The target is a HicA-family addiction module toxin from the Patescibacteria group: MSHFPPTNVREWIKTLERLGFEERRVGRGKHVNKFTHPTRHTSDNRIQRDFIIIPHKIFPVLSTHIVKGLVLFGFSIKEIEAASKG

The starting binder is an antibody Fv: VH: EVQLVESGGGLVQPGRSLRLSCTASGFTFSDYALSWVRQAPGKGLEWVAEIRDKEENYHTEYAESVKGRFTISRDDSKSIVYLQMNSLRTEDTALYYCTRLFMWNLLLLPGSEGNVDVWGKGTTVTVSS VL: DIQMTQSPSSVSASVGDRVTITCRASQSISILLNWYQQKPGKAPKLLIYAADLLQSGVPSRFSGSGSGTDFTLTISSLQPEDFASYFCQQLSRTPLTFGGGTKVEME

Co-folded model of the target and the binder:
């Protein structure tokens, strides 16, 4: 089953990992799926922080916002879509 | 309700100083960057300064036209952002807006609808002999 | 600094007209462009963010397009409450410059 953008947490986490993101633990056991990339960085850290947050529940508009965030990290739509399909 | 309220504007002579305050309510102030934007009478909008949150070490940036003369600062315990304006010039005459910086990552949370962009109503600074 | 060239500076239009406003950036800003509406005596109000995303509560007659350097705001059928000034702003790098504005006036 192919769908873009991903619509759930597990698919988004897999997508980020395929794009080379690494999960970061935010101490104190917070329930935040925070991801950083070792070589790809946001073009503007003030608007899009240099990390991606995947919350515990994904709404449809939220998936669109995550895609836009990845574009700010320098990924093309094609790269993101390919990573989502795996 | 999300609000930003500016105060401290007034009429001052060139070369003098003025301090603007912006009091925030209705959101977690410490999570957001804050900015000042000004608008001269009958003119367009000019970005003036920003201050980042604690996670980004309160980093500041300034428009070249005010660098060295203006200082942005914040007090997270009081939910206030300040603009200290020194060596004022006539071209600093404007309506000064406090704004909450558009924060992409925070838009991902439930209940943030309608909170992408927050502006105060502004405080007027007039620099004249 | 990134220069934002907005055109036209003003437009006279009637209710029901299609209005198109453009902004051109002096260098690429990717998708980092906002559109604002400002009525006299009021603070700017966000309409469009990230070039083409409609802010909550903004009527669907407003739309944005573009990426890189060329951006467009379109009002598909002008309503009486749409007579106002419109500004673009780039958010790619500081200073976060605004376009010069477009005043939409009743013909």
């Amino acid at each position: 089953m192919s769908h873009f953008p991903p619509t759930n947490v597990r698919e988004w986490i897999k997508t980020l990992e395929r794009l080379g993101f690494e999960e970061r633990r935010v101490g104190r056991g917070k329930h935040v799926n925070k991801f950083t990339h070792p070589t790809r960085h946001t073009s503007d850290n003030r608007i899009q922080r240099d990390f991606i947050i995947i919350p515990h529940k994904i709404f449809p508009v939220l998936s669109t916002h995550i895609v836009k965030g990845l574009v700010l990290f320098g990924f093309s739509i094609k790269e993101i879509e390919a990573a989502s399909k795996g | 309700e999300v609000q930003l309220v500016e105060s401290g504007g007034g009429l001052v002579q060139p070369g003098r100083s003025l301090r603007l305050s912006c009091t925030a309510s209705g959101f977690t102030f410490s999570d957001y960057a804050l900015s000042w934007v000004r608008q001269a009478p009958g003119k367009g909008l000019e970005w003036v300064a920003e201050i980042r949150d604690k996670e980004e070490n309160y980093h500041t940036e300034y428009a070249e036209s005010v660098k060295g003369r203006f200082t942005i600062s914040r007090d997270d315990s009081k939910s206030i952002v300040y603009l200290q304006m020194n060596s004022l010039r006539t071209e600093d005459t404007a309506l000064y807006y406090c704004t909450r910086l558009f924060m992409w990552n925070l838009l991902l949370l439930p209940g943030s609808e309608g909170n992408v962009d927050v502006w105060g109503k502004g405080t007027t600074v007039t620099v004249s002999s | 600094d990134i220069q934002m060239t907005q055109s036209p500076s003003s437009v006279s239009a009637s209710v029901g007209d299609r209005v198109t406003i453009t902004c051109r950036a002096s260098q690429s800003i990717s998708i980092l462009l906002n559109w604002y509406q400002q009525k006299p005596g009021k603070a700017p109000k966000l309409l469009i963010y990230a070039a083409d995303l409609l802010q909550s509560g903004v009527p669907s007659r407003f739309s944005g397009s573009g990426s890189g350097t060329d951006f467009t705001l379109t009002i598909s059928s002008l309503q009486p409450e749409d007579f106002a000034s419109y500004f673009c702003q780039q958010l790619s790098r500081t200073p976060l410059t605004f376009g010069g504005g477009t005043k939409v006036e009743m013909e």

Numbering runs sequentially along each chain. Binder residues are marked VH or VL, and unmarked residues belong to the target. The site joins a loop, D44 to R49, to a helix face running from V61 to L72. On the loop, R46 pairs with VH E50, R49 pairs with VH D53 and VH E55, and I47 lies among hydrophobic side chains from CDR-H3 and CDR-L3. The helix meets CDR-H3 and the VL domain, where K68 pairs with VL D52.

All structures and binding effects here are computed, so experiments might show something different. Each variant is made from, and compared with, the best design so far, called the template.

The first variant, VL R93E/T94G/L96I, alters CDR-L3, where VL L96 rests against R46 and the other two residues only graze it. These edits are predicted to weaken binding greatly. No reliable pose emerges, so the loss cannot be traced to a particular contact or edit.

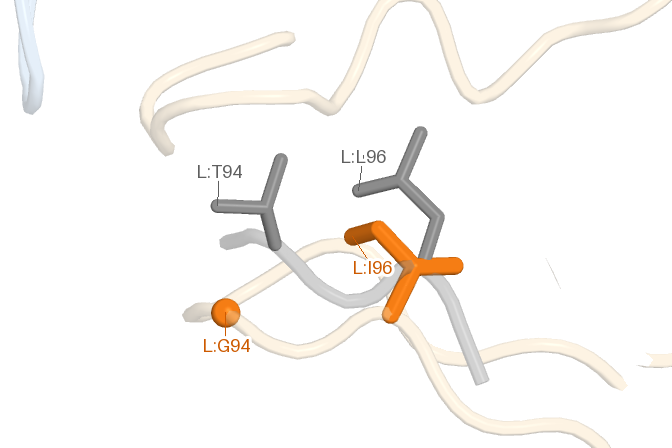
VL T94G/L96I, with the old binder overlaid on the new pose, old side chains gray and new ones orange; target residues, blue in close-ups, are too distant to appear. Only one of the repeated predictions is pictured each time, with dashes for its possible hydrogen bonds; the description keeps to bonds found in a majority of the models.

In VH R52E/VL A50E/VL L91N, the replaced residues are a CDR-H2 arginine lying against the like-charged R46, a CDR-L2 alanine brushing K68, and a CDR-L3 leucine covering I47. The predicted effect is strongly negative, and the binder's placement becomes uncertain. Adding acids near basic target residues looks reasonable, but any benefit may be outweighed by putting a polar group beside I47.

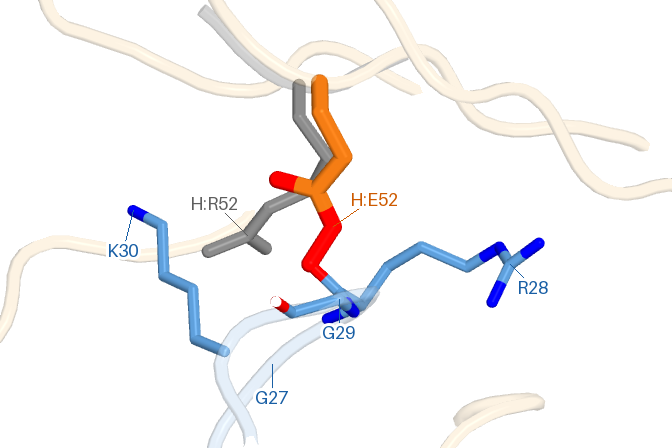
VH R52E with target G27, R28, G29 and K30, the old binder overlaid on the new pose.

The single edit VL L96Y exchanges the leucine against R46 for tyrosine. It is predicted to impair binding severely. There is no dependable pose to inspect, but the larger ring may fit poorly in the space beside the arginine.

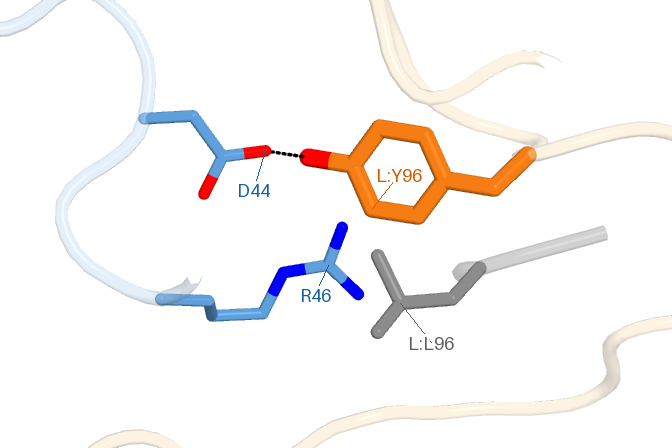
VL L96Y with target D44 and R46.

VL L32W/L91S/S92N changes a CDR-L1 contact with L72, the CDR-L3 contact with I47, and a serine at the fringe of D44 and R46. Predicted binding is much weaker, with no trustworthy arrangement of the complex. Either added bulk near the helix or lost hydrophobic cover for I47 could be responsible.

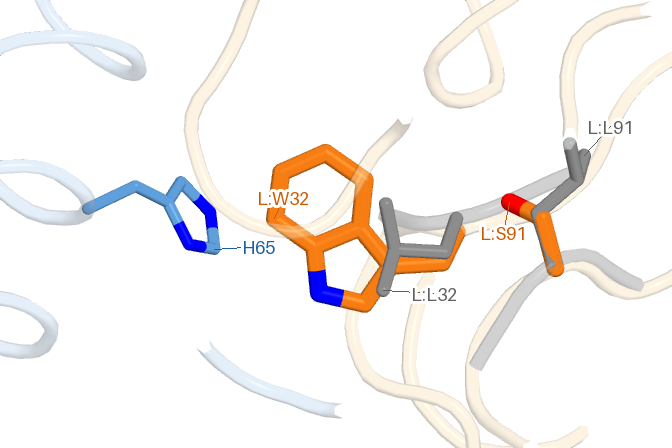
VL L32W/L91S with target H65, the old binder overlaid on the new pose.

VH F102T replaces a CDR-H3 ring that leans on I47 with a small, polar side chain. Predicted binding is essentially unchanged, and the template is kept. Threonine scarcely reaches I47, VH E50 and VH L101 lose their packing against R46, and VH W104 trades packing on H65 for L72. The ring appears dispensable, perhaps because its neighbours can adjust.

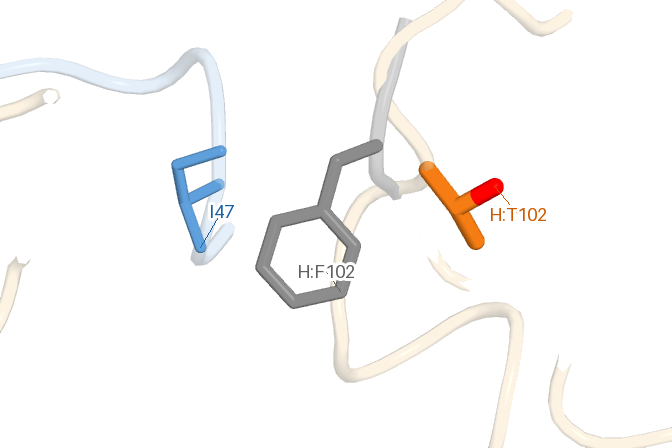
VH F102T with target I47.

VL L91N, now on its own, turns the leucine against I47 into an amide of similar size. The predicted effect is strongly negative, and no convincing pose is found. Since size changes little, the likely cause is polarity beside a hydrophobic target residue. This edit alone could account for the earlier loss in the variant that included it.

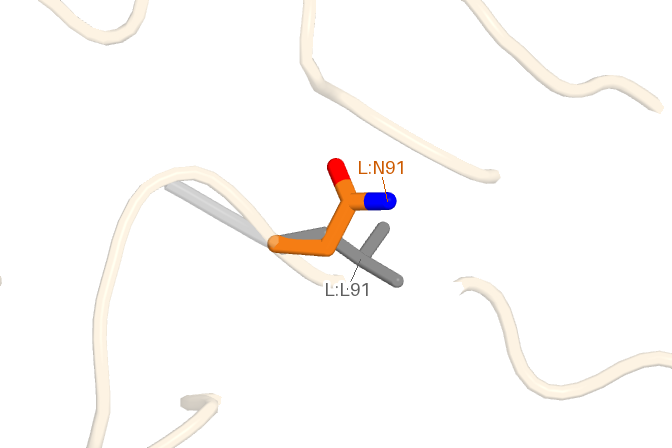
VL L91N, the old binder overlaid on the new pose, with no target residue near enough to draw.

VH E56D/W104L/V116L spans CDR-H2 and CDR-H3. VH E56 just reaches N45, and VH V116 has no lasting target contact. VH W104 lies against I47, Q48, H65, K68 and G69, with hydrogen bonds to the backbones of I47 and H65. The variant is predicted to improve binding and becomes the template.

VH D56 now forms a salt bridge with R49. VH L104 keeps the backbone bond to I47 and still fits against I47, H65 and K68, while VH L116 makes no steady contact. The backbone of VL A50 gains a hydrogen bond to K68, although VH E50 loses its packing against R46. Better charge pairing and an easier fit between loop and helix are both plausible, but their contributions cannot be separated.

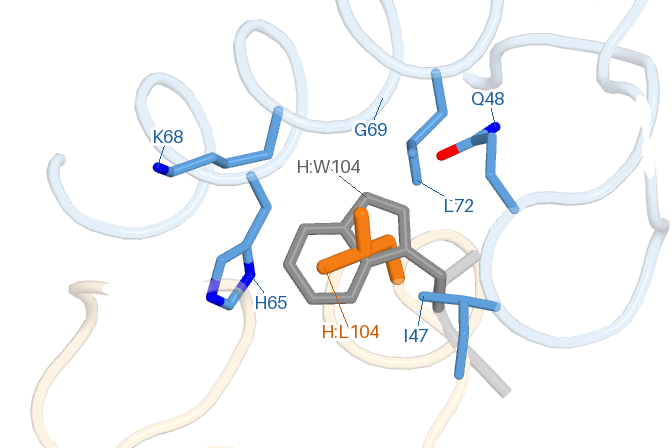
VH W104L with target I47, Q48, H65, K68, G69 and L72.

VH A33Y enlarges a CDR-H1 residue that has no regular contact with the target. The edit is predicted to weaken binding. Tyrosine reaches R46, but VH R52 loses its packing there, as does VL I31 at V71. The new contact seems to come at the expense of existing ones.

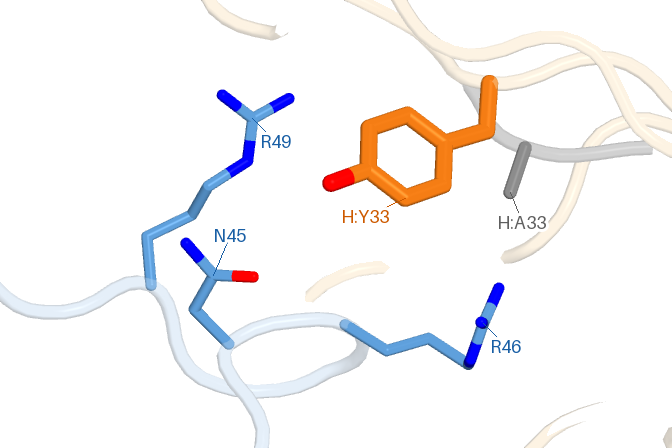
VH A33Y with target N45, R46 and R49.

VH L107P puts proline in place of a CDR-H3 leucine resting on H65. The predicted effect is positive, and the edit is carried forward. Proline lies against the strand residue I53, VH L116 reaches H65, and VH L108 gives up its packing with I53 and L62. These shifts suggest that a more compact residue lets the binder's loop settle more favorably.

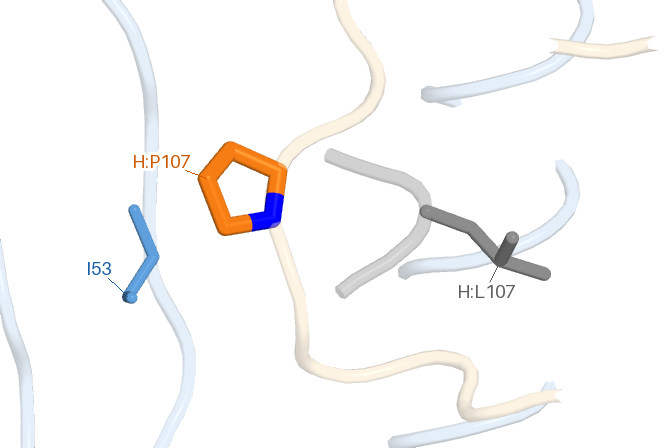
VH L107P with target I53, the old binder overlaid on the new pose.

Also in CDR-H3, VH L101V/L108I/P110M changes a leucine against R46, a leucine skimming F59, V61 and H65, and a proline against F59. The combination is predicted to impair binding. VH V101 only brushes I47, VH I108 has no stable contact, and VH M110 meets P55 and L62. Lost packing at R46 or a looser loop may outweigh what methionine adds.

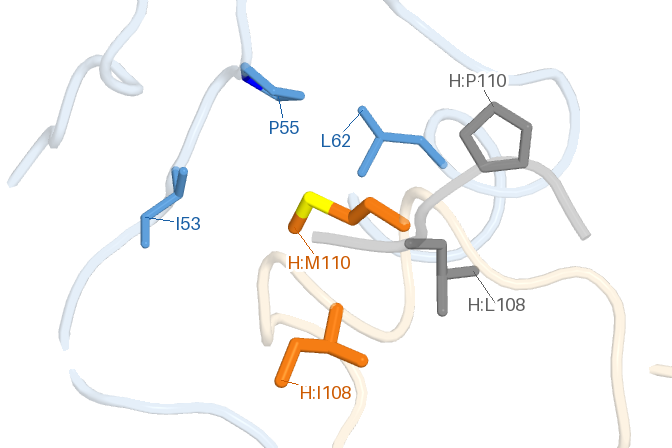
VH L108I/P110M with target I53, P55 and L62, the old binder overlaid on the new pose.

VH M103V/VL I31F shortens the CDR-H3 residue against R49 and enlarges the CDR-L1 residue against K68, V71 and L72. The pair is predicted to strengthen binding, and both edits enter the template. Each new side chain keeps the same partners, while VH L116 loses H65, so the contacts alone do not explain the gain. Phenylalanine may cover the nonpolar helix surface more fully.

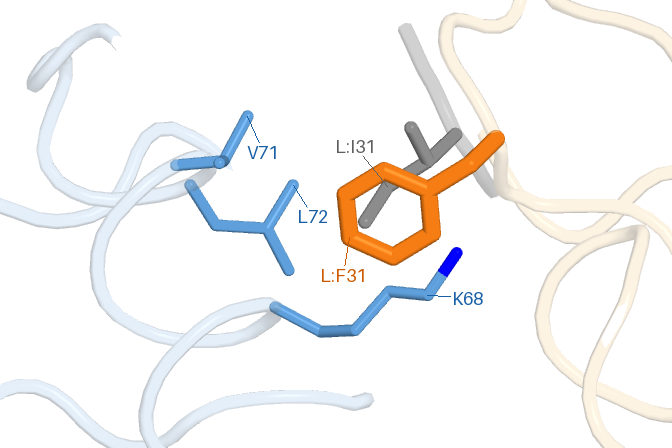
VL I31F with target K68, V71 and L72.

VH D31K/VH L116D/VL L96Y alters a CDR-H1 acid at the edge of R49, a leucine without a steady target partner, and the leucine against R46. The predicted effect is strongly negative. Yet VL Y96 both packs against and hydrogen-bonds to R46, and backbone hydrogen bonds link VH K31 to R49 and VL L91 to R46. Meanwhile, VH R52 loses its bond to the N45 backbone and VH N105 leaves I52. Tyrosine is a likely contributor, given its earlier effect alone, and added hydrogen bonds evidently do not guarantee a better design.

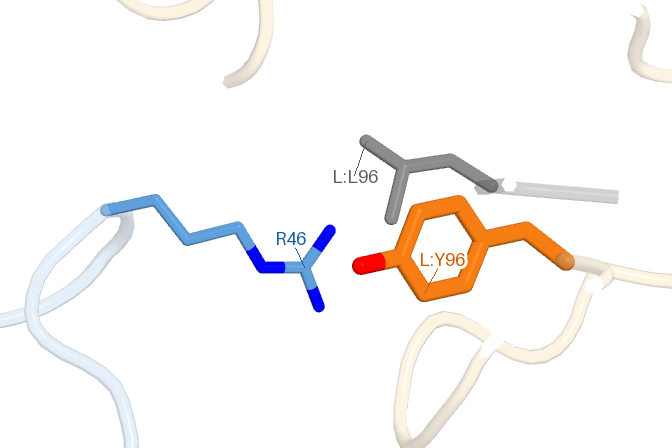
VL L96Y with target R46.

In VH D56R/VH L104T/VL L91Y, the edits fall on the aspartate engaging N45 and R49, the leucine bridging I47 and the helix, and the CDR-L3 leucine on I47. The variant is predicted to weaken binding sharply, and the pose shifts. VH R56 puts positive charge beside R49, which loses its salt bridge to VH D53. VH T104 exchanges the leucine's contacts for a backbone hydrogen bond to R49, and VL Y91 only skims R46 and I47. Repulsion and poorer burial of I47 probably both contribute.

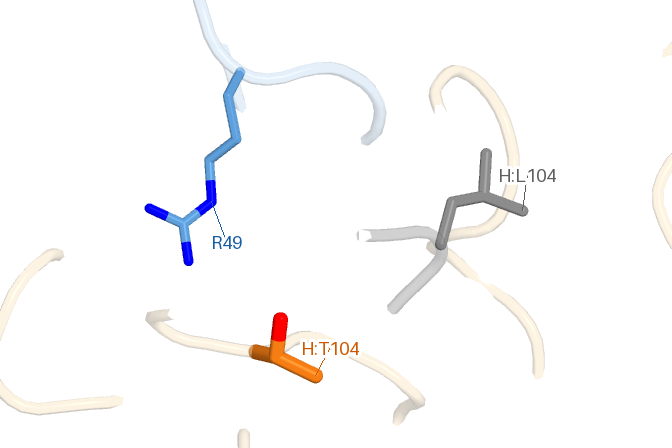
VH L104T with target R49, the old binder overlaid on the new pose.

VH P107A removes the proline, which in this template has only marginal contact with I53. The predicted effect is neutral, so proline stays. Alanine lightly touches H65, and VH L108 settles against V61, L62 and H65. The earlier gain at this position may therefore owe more to removing leucine than to proline's rigidity.

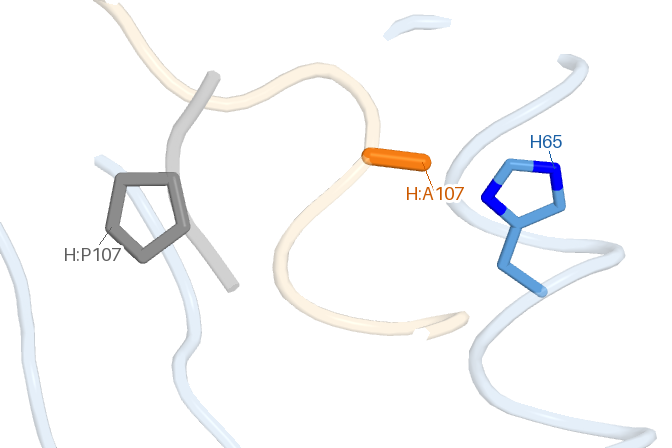
VH P107A with target H65, the old binder overlaid on the new pose.

VL L91N is next made in the current template, where the leucine still lies against I47. It is predicted to impair binding greatly. Here asparagine keeps contact with I47 and adds a backbone hydrogen bond to R46, while VH L101 loses its packing with I47. An amide can apparently occupy the space without supplying the nonpolar surface that I47 needs.

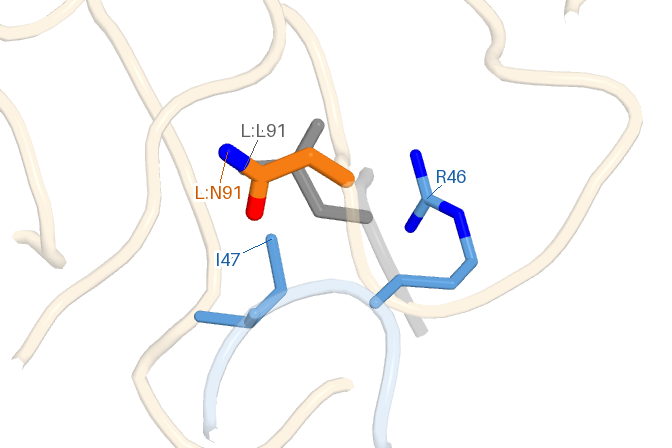
VL L91N with target R46 and I47.

VL L32Y/L96H puts polar rings in place of two leucines, the first touching I47 and L72 and the second R46. The predicted effect is strongly negative, and the complex has no reliable pose. Crowding or buried polarity could explain this, though neither edit is isolated.

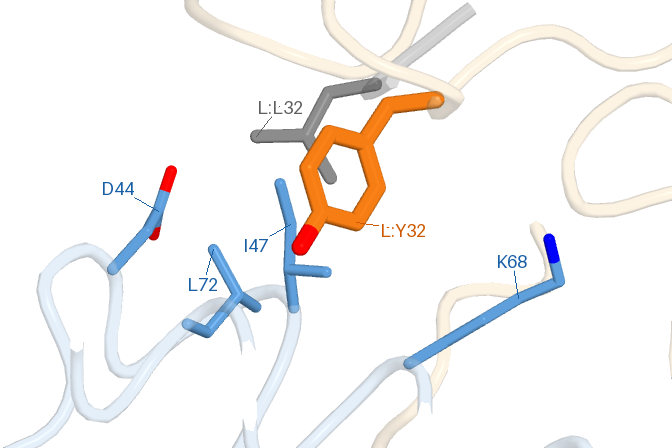
VL L32Y with target D44, I47, K68 and L72.

The best design carries VH E56D/M103V/W104L/L107P/V116L and VL I31F, and is predicted to bind far better than the starting Fv: VH: EVQLVESGGGLVQPGRSLRLSCTASGFTFSDYALSWVRQAPGKGLEWVAEIRDKEDNYHTEYAESVKGRFTISRDDSKSIVYLQMNSLRTEDTALYYCTRLFVLNLPLLPGSEGNLDVWGKGTTVTVSS VL: DIQMTQSPSSVSASVGDRVTITCRASQSISFLLNWYQQKPGKAPKLLIYAADLLQSGVPSRFSGSGSGTDFTLTISSLQPEDFASYFCQQLSRTPLTFGGGTKVEME

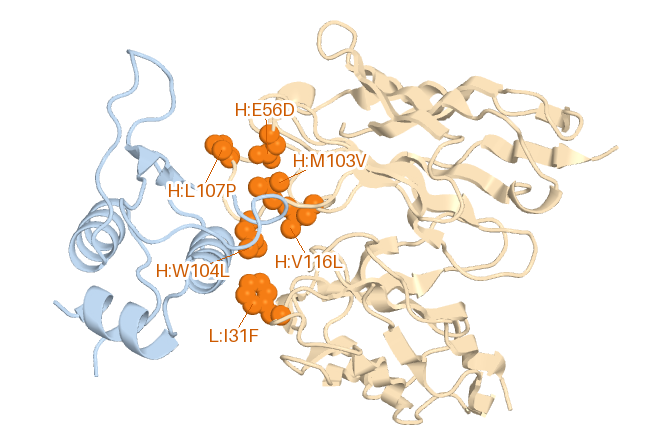
The whole final complex, with the target pale blue, the binder pale orange and side chains that differ from the start as orange spheres.

Against this target, the predictions favor a hydrophobic enclosure for I47, built from VH L101, VH F102, VH L104, VL L32 and VL L91. The evidence is clearest for leucine at VL 91, whereas VH 102 tolerates threonine. VH 104 appears to need a hydrophobic side chain that reaches the helix while its backbone bonds to I47. Around this core, the favored design meets basic residues with acids: VH E50 at R46, VL D52 at K68, and VH D53, VH E55 and VH D56 at R49. VL F31, VL Y49 and VL L53 cover the helix, and a compact proline or alanine suits VH 107.

The predictions argue against asparagine at VL 91 and against tyrosine beside R46, where leucine at VL 96 and alanine at VH 33 fare better. Less certainly, since the edits come in groups, they discourage positive charge near R49, a small polar residue at VH 104, and large rings at VL 32.